# Mutating a minibinder against arsenate reductase

The target was arsenate reductase from Pseudomonadota.

Target sequence: MYILYGIKNCDSVKKARSWLDKHALAYQFHDFRVDGLDRELVQTFMIKGDWEVLLNKRSTSWRQLDDTQKTDLNAEKAAALLLANPTLVKRPVLDAGENFFIGFNAETYQTLL

Starting minibinder: SLFAQLTRREQRRVERLLREIFREAARLPHSEKYDHYRRRLKQLPLSSSERRYIVSQLVRAMDEDDERHRRQQ

All structures and binding outcomes here were computed, and none was measured in an experiment.

## 1. Tyrosine 34 to methionine

With tyrosine 34 mutated to methionine, the binder was predicted to grip the target far worse than the starting design, which stayed the incumbent (the best so far). Tyr34, on the binder's second helix, had rested against target Gln43, Met46, Ile47 and Ala75. Methionine reached the same residues, so a flexible chain probably filled this patch less well than a broad ring. Binder Tyr37 also lost contact with target Ile47.

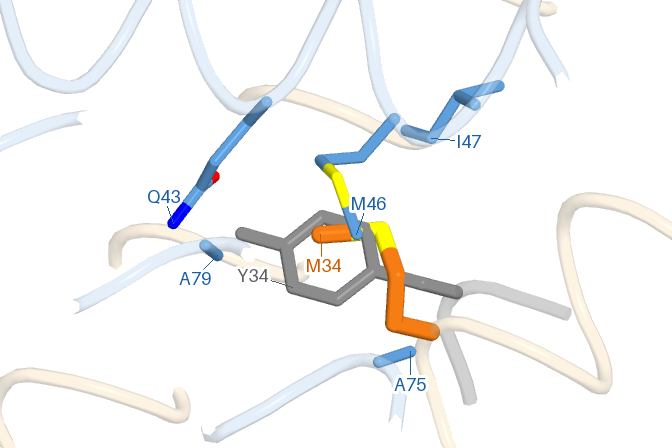
Tyrosine 34 (gray) to methionine (orange), with target Gln43, Met46, Ile47, Ala75 and Ala79 in blue. Here and below, any dashes link polar atoms that lie close in one sampled model; the text follows the consensus of the predictions, so the two can differ.

## 2. Aspartate 66 to glutamine

Following the mutation of aspartate 66 to glutamine, the target was expected to be bound about as well as by the incumbent, which was kept. Acid and amide both hydrogen-bonded to target Gln43 from the third helix. Elsewhere, binder Tyr34 gained a hydrogen bond to target Gln43 while binder Asp35 lost its bond to target Trp51, possibly an even trade.

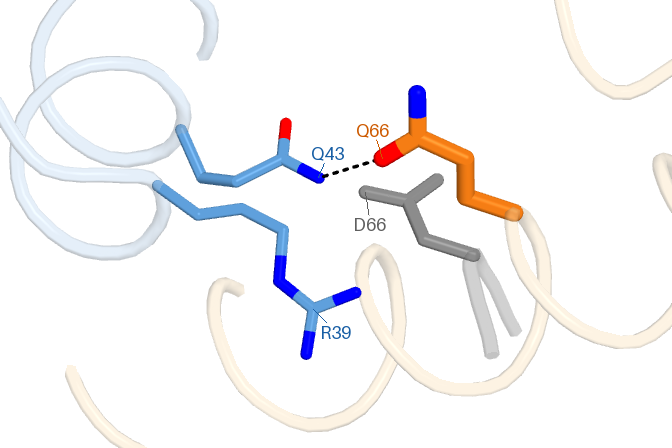
Aspartate 66 to glutamine, with target Arg39 and Gln43.

## 3. Tyrosine 34 to aspartate, leucine 58 to phenylalanine

Per the model, tyrosine 34 to aspartate with leucine 58 to phenylalanine probably impaired recognition severely, and both were dropped. Both original side chains had touched target Ile47, whereas the mutant could not be placed reliably. A charge on a largely nonpolar patch or crowding by the new ring could have been responsible.

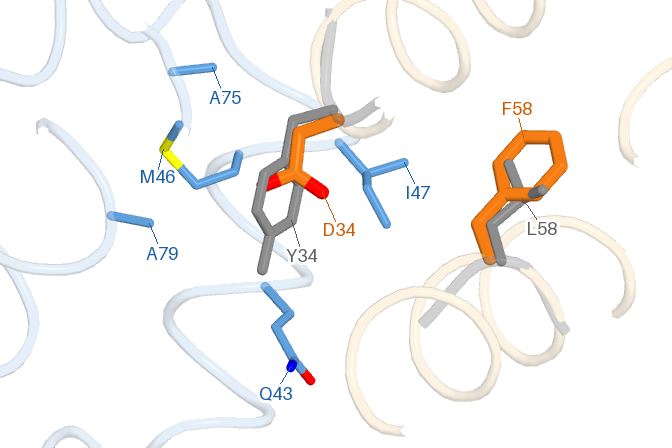
Tyrosine 34 to aspartate and leucine 58 to phenylalanine, laid onto the earlier pose, with target Gln43, Met46, Ile47, Ala75 and Ala79.

## 4. Arginine 38 to phenylalanine

With the incumbent as the baseline, arginine 38 to phenylalanine sharply lowered predicted affinity and was discarded. Arg38, on the binder's second helix, had lain along target Ile47, Lys48, Gly49 and Asp50 and hydrogen-bonded to the Gly49 backbone. Phenylalanine's side chain cannot make that bond, which may explain why no convincing complex emerged.

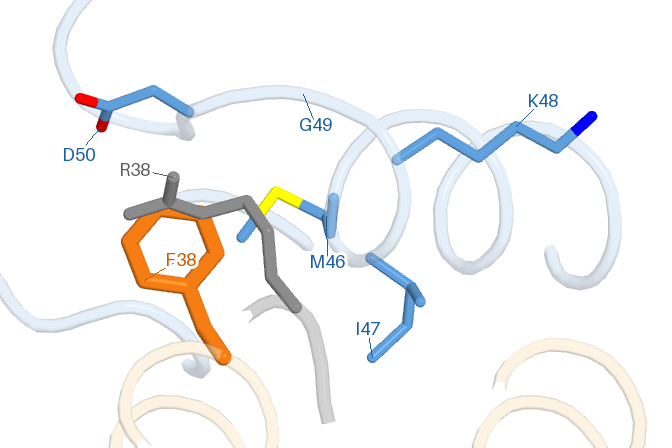
Arginine 38 to phenylalanine, with target Met46 through Asp50.

## 5. Arginine 38 to leucine

In terms of modelled binding, arginine 38 to leucine was a large step backward, so the incumbent stood. The binder again had no dependable placement. Since a smaller nonpolar residue also failed, lost hydrogen bonding looked a likelier cause than ring bulk alone.

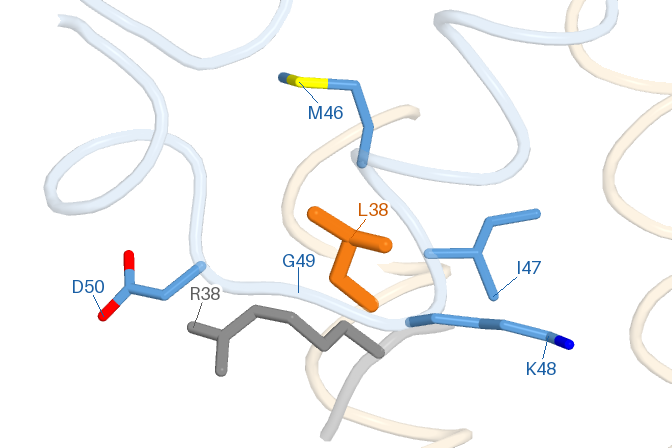
Arginine 38 to leucine, with target Met46 through Asp50.

## 6. Arginine 51 to glycine

With arginine 51 mutated to glycine, the computed grip was worse than the incumbent's, and arginine stayed. Binder Arg51 had only grazed target Gly97 and Glu98, and glycine made no lasting contact. The binder shifted, pulling its Tyr34 off target Gln43 and Met46 while forming some new contacts elsewhere. Glycine's flexibility may have loosened the third helix.

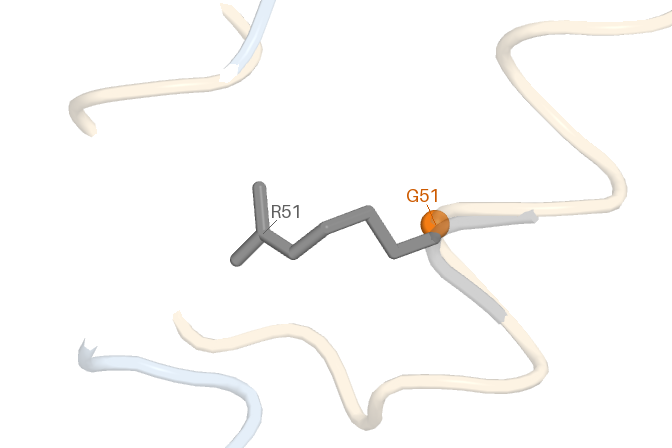
Arginine 51 to glycine, with the old binder laid onto the new pose and no target residue close enough to draw.

## 7. Phenylalanine 22 to leucine, aspartate 65 to alanine

After phenylalanine 22 went to leucine and aspartate 65 to alanine, the target was predicted to be bound better, and this design became the incumbent. Neither position, on the first and third helices respectively, touched the target consistently before or after. The contacts did not explain the gain, and neither mutation could be credited alone.

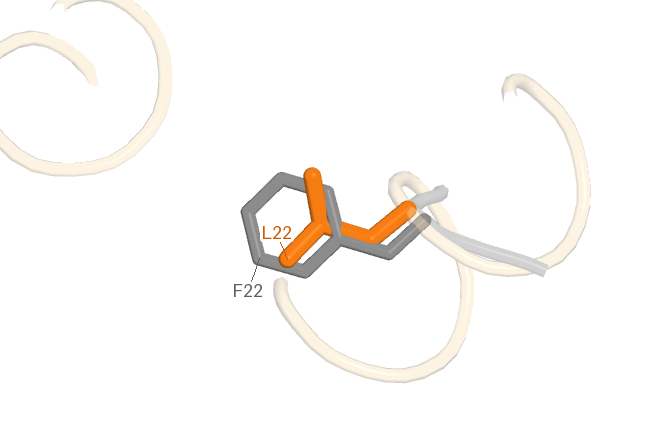
Phenylalanine 22 to leucine, with no target residue close enough to draw.

## 8. Aspartate 66 to glutamine

According to the model, aspartate 66 to glutamine probably impaired recognition when made in the new incumbent, and it was left out. The hydrogen bond to target Gln43 survived, so the contacts offered no reason. The same mutation had been neutral in design 2, suggesting that its effect depended on the surrounding sequence.

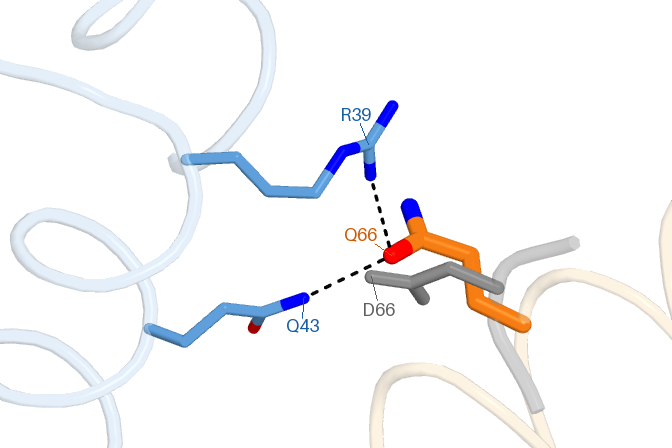
Aspartate 66 to glutamine, beside target Arg39 and Gln43.

## 9. Histidine 30 to asparagine, tyrosine 34 to leucine

Relative to the incumbent, histidine 30 to asparagine with tyrosine 34 to leucine greatly lowered computed affinity, and neither was kept. Asparagine lost the histidine's contact with target Glu76. Leucine still met target Met46 and Ile47 but no longer reached Gln43, Ala75 or Ala79. Both smaller side chains covered less of the target, so either could have contributed.

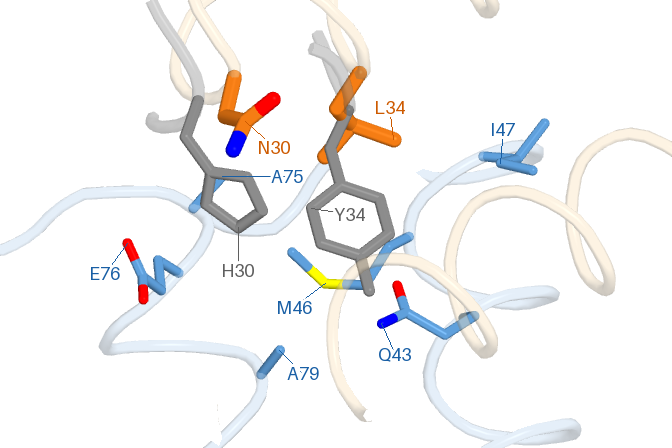
Histidine 30 to asparagine and tyrosine 34 to leucine, with target Gln43, Met46, Ile47, Ala75, Glu76 and Ala79.

## 10. Valine 59 to isoleucine, aspartate 66 to asparagine

For predicted binding, valine 59 to isoleucine with aspartate 66 to asparagine was neither a gain nor a loss, and the incumbent remained. On the third helix, isoleucine kept valine's contacts with target Glu40, Gln43 and Thr44 and added Ile47. Asparagine merely brushed target Gln43, where aspartate had made a hydrogen bond. The extra packing may have offset that loss.

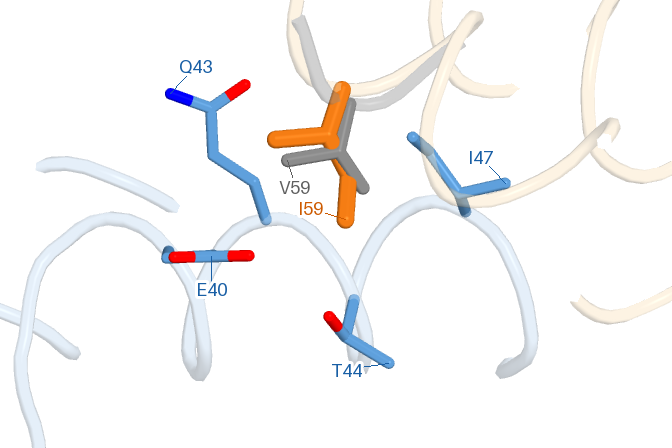
Valine 59 to isoleucine, with target Glu40, Gln43, Thr44 and Ile47.

## 11. Valine 55 to tryptophan

With valine 55 mutated to tryptophan, the binder was expected to grip far worse than the incumbent, so valine was retained. Val55, on the binder's third helix, had sat against target Lys48, while the mutant's placement was uncertain. The large indole probably did not fit between the two proteins.

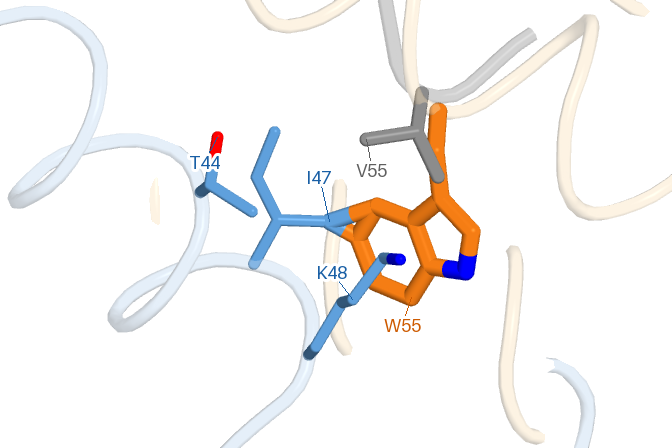
Valine 55 to tryptophan, with target Thr44, Ile47 and Lys48.

## 12. Tyrosine 34 to alanine, leucine 41 to isoleucine

Following tyrosine 34 to alanine and leucine 41 to isoleucine, the target was modelled as less well bound than by the incumbent, which carried on. Alanine kept only glancing contact with target Met46 and Ala75, and isoleucine lost leucine's contact with target Ile47. Reduced nonpolar packing was the likely cost, though the contacts did not explain why it was milder than in the earlier designs lacking this tyrosine.

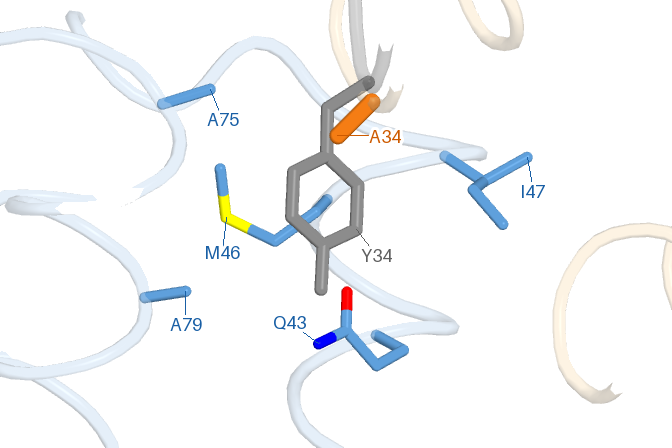
Tyrosine 34 to alanine, with target Gln43, Met46, Ile47, Ala75 and Ala79.

## 13. Histidine 30 to phenylalanine

Per the model, histidine 30 to phenylalanine probably enhanced recognition, giving a new incumbent. Both rings leaned on target Glu76 from the second helix, and the larger one may have covered its aliphatic stem better. Changes elsewhere could also have mattered: binder Ser48 gained a hydrogen bond to target Glu98, and binder Asp66 exchanged its bond to target Gln43 for a salt bridge with target Arg39.

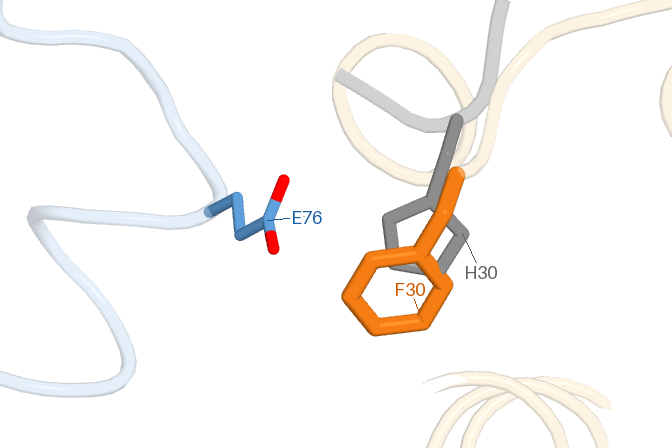
Histidine 30 to phenylalanine, with target Glu76.

## 14. Arginine 38 to valine, arginine 70 to glutamine

Against the incumbent, arginine 38 to valine with arginine 70 to glutamine steeply lowered predicted affinity, and the pair was dropped. Valine touched only target Ile47, giving up Gly49, Asp50 and the backbone hydrogen bond. Glutamine removed a positive charge near target Arg39 but made no stable contact. Given designs 4 and 5, position 38 was the likelier cause, although this design did not isolate it.

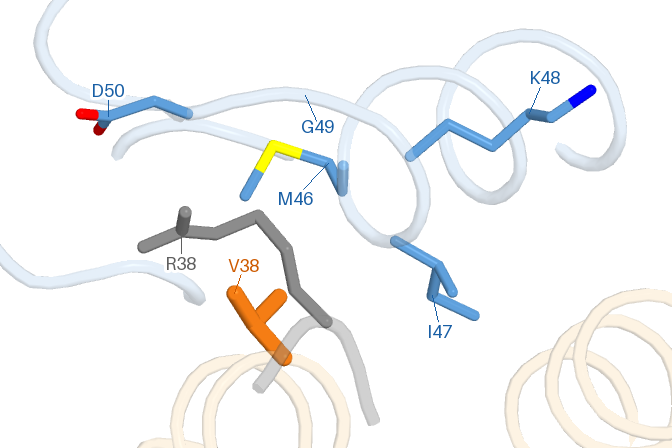
Arginine 38 to valine, with target Met46 through Asp50.

## 15. Leucine 46 to valine, arginine 51 to proline

In computed binding, leucine 46 to valine with arginine 51 to proline was a major step backward from the incumbent, which was kept. The binder's loop residue Leu46 had lightly touched target Glu98, and its Arg51 had skimmed target Gly97 and Glu98. Those contacts vanished, as did binder Ser48's hydrogen bond to target Glu98. Proline may have distorted the third helix, but valine could have contributed too.

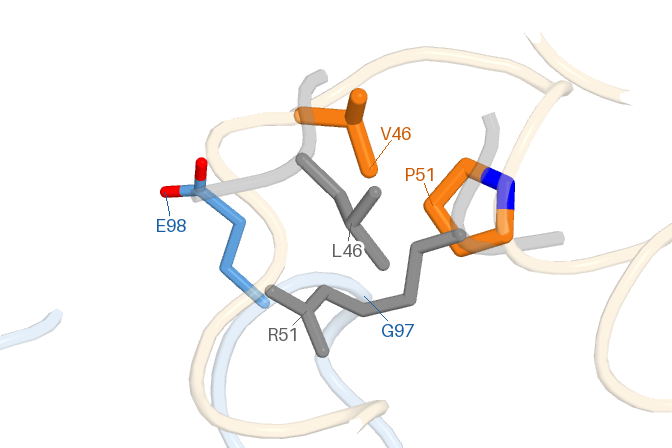
Leucine 46 to valine and arginine 51 to proline, with target Gly97 and Glu98.

## 16. Arginine 38 to histidine

With arginine 38 mutated to histidine, the binder was predicted to grip the target better and became the incumbent. Histidine gave up contact with target Asp50 but kept the hydrogen bond to the Gly49 backbone and added one to the Ile47 backbone, nestling against both. Binder Asp66 also regained its bond to target Gln43. Alongside the phenylalanine, leucine and valine designs, this suggested that the exposed backbone at the end of the target helix needed a hydrogen-bonding partner more than a long, charged chain.

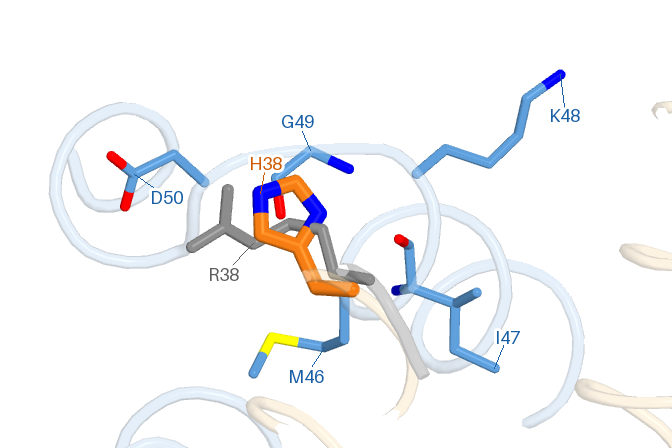
Arginine 38 to histidine, with target Met46 through Asp50.

## 17. Aspartate 35 to leucine

Following aspartate 35 to leucine, the target was expected to be bound far worse than by the incumbent, and aspartate stayed. Asp35, on the binder's second helix, had hydrogen-bonded to target Trp51, whereas leucine found no regular partner. Losing that polar anchor probably mattered, and neighbouring binder residues Ser31 and Leu41 also came away from target Glu76 and Ile47, respectively.

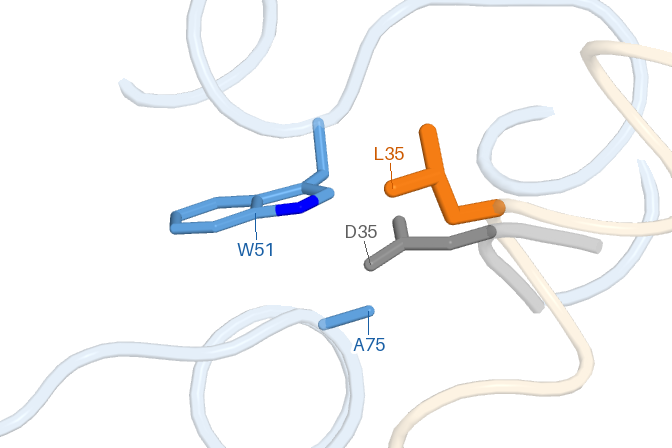
Aspartate 35 to leucine, with target Trp51 and Ala75.

## The final design and what the predictions favored

Design 16 was the best overall, with far better predicted binding than the start. It carried phenylalanine 22 to leucine, histidine 30 to phenylalanine, arginine 38 to histidine and aspartate 65 to alanine.

Final sequence: SLFAQLTRREQRRVERLLREILREAARLPFSEKYDHYHRRLKQLPLSSSERRYIVSQLVRAMDEADERHRRQQ

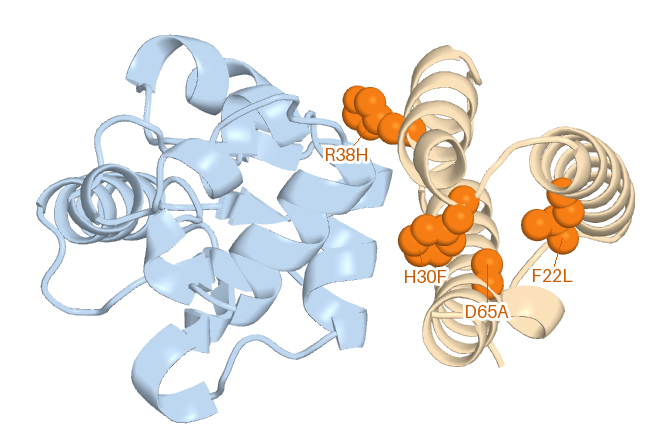
The final complex, with the target pale blue, the binder pale orange and the mutated side chains as orange spheres.

The predictions favored a nonpolar center around target Ile47, enclosed by binder Tyr34, Tyr37, Leu41 and Leu58. Tyrosine suited position 34, where it also spanned target Gln43, Met46, Ala75 and Ala79, and every design replacing it fared worse. Nearby, the binder did well with phenylalanine at 30, compact valine at 55, and valine or possibly isoleucine at 59.

Around that center, the models favored hydrogen bonds: binder His38 to the backbone of target Ile47 and Gly49, and binder Asp35 to target Trp51. The best design also paired its Asp63 and Asp66 with target Gln43, its Asp66 with target Arg39, and its Ser48 with target Glu98. The predictions argued against nonpolar side chains at binder positions 35 and 38, tryptophan's bulk at 55, and helix breakers at 51, even though that position hardly met the target.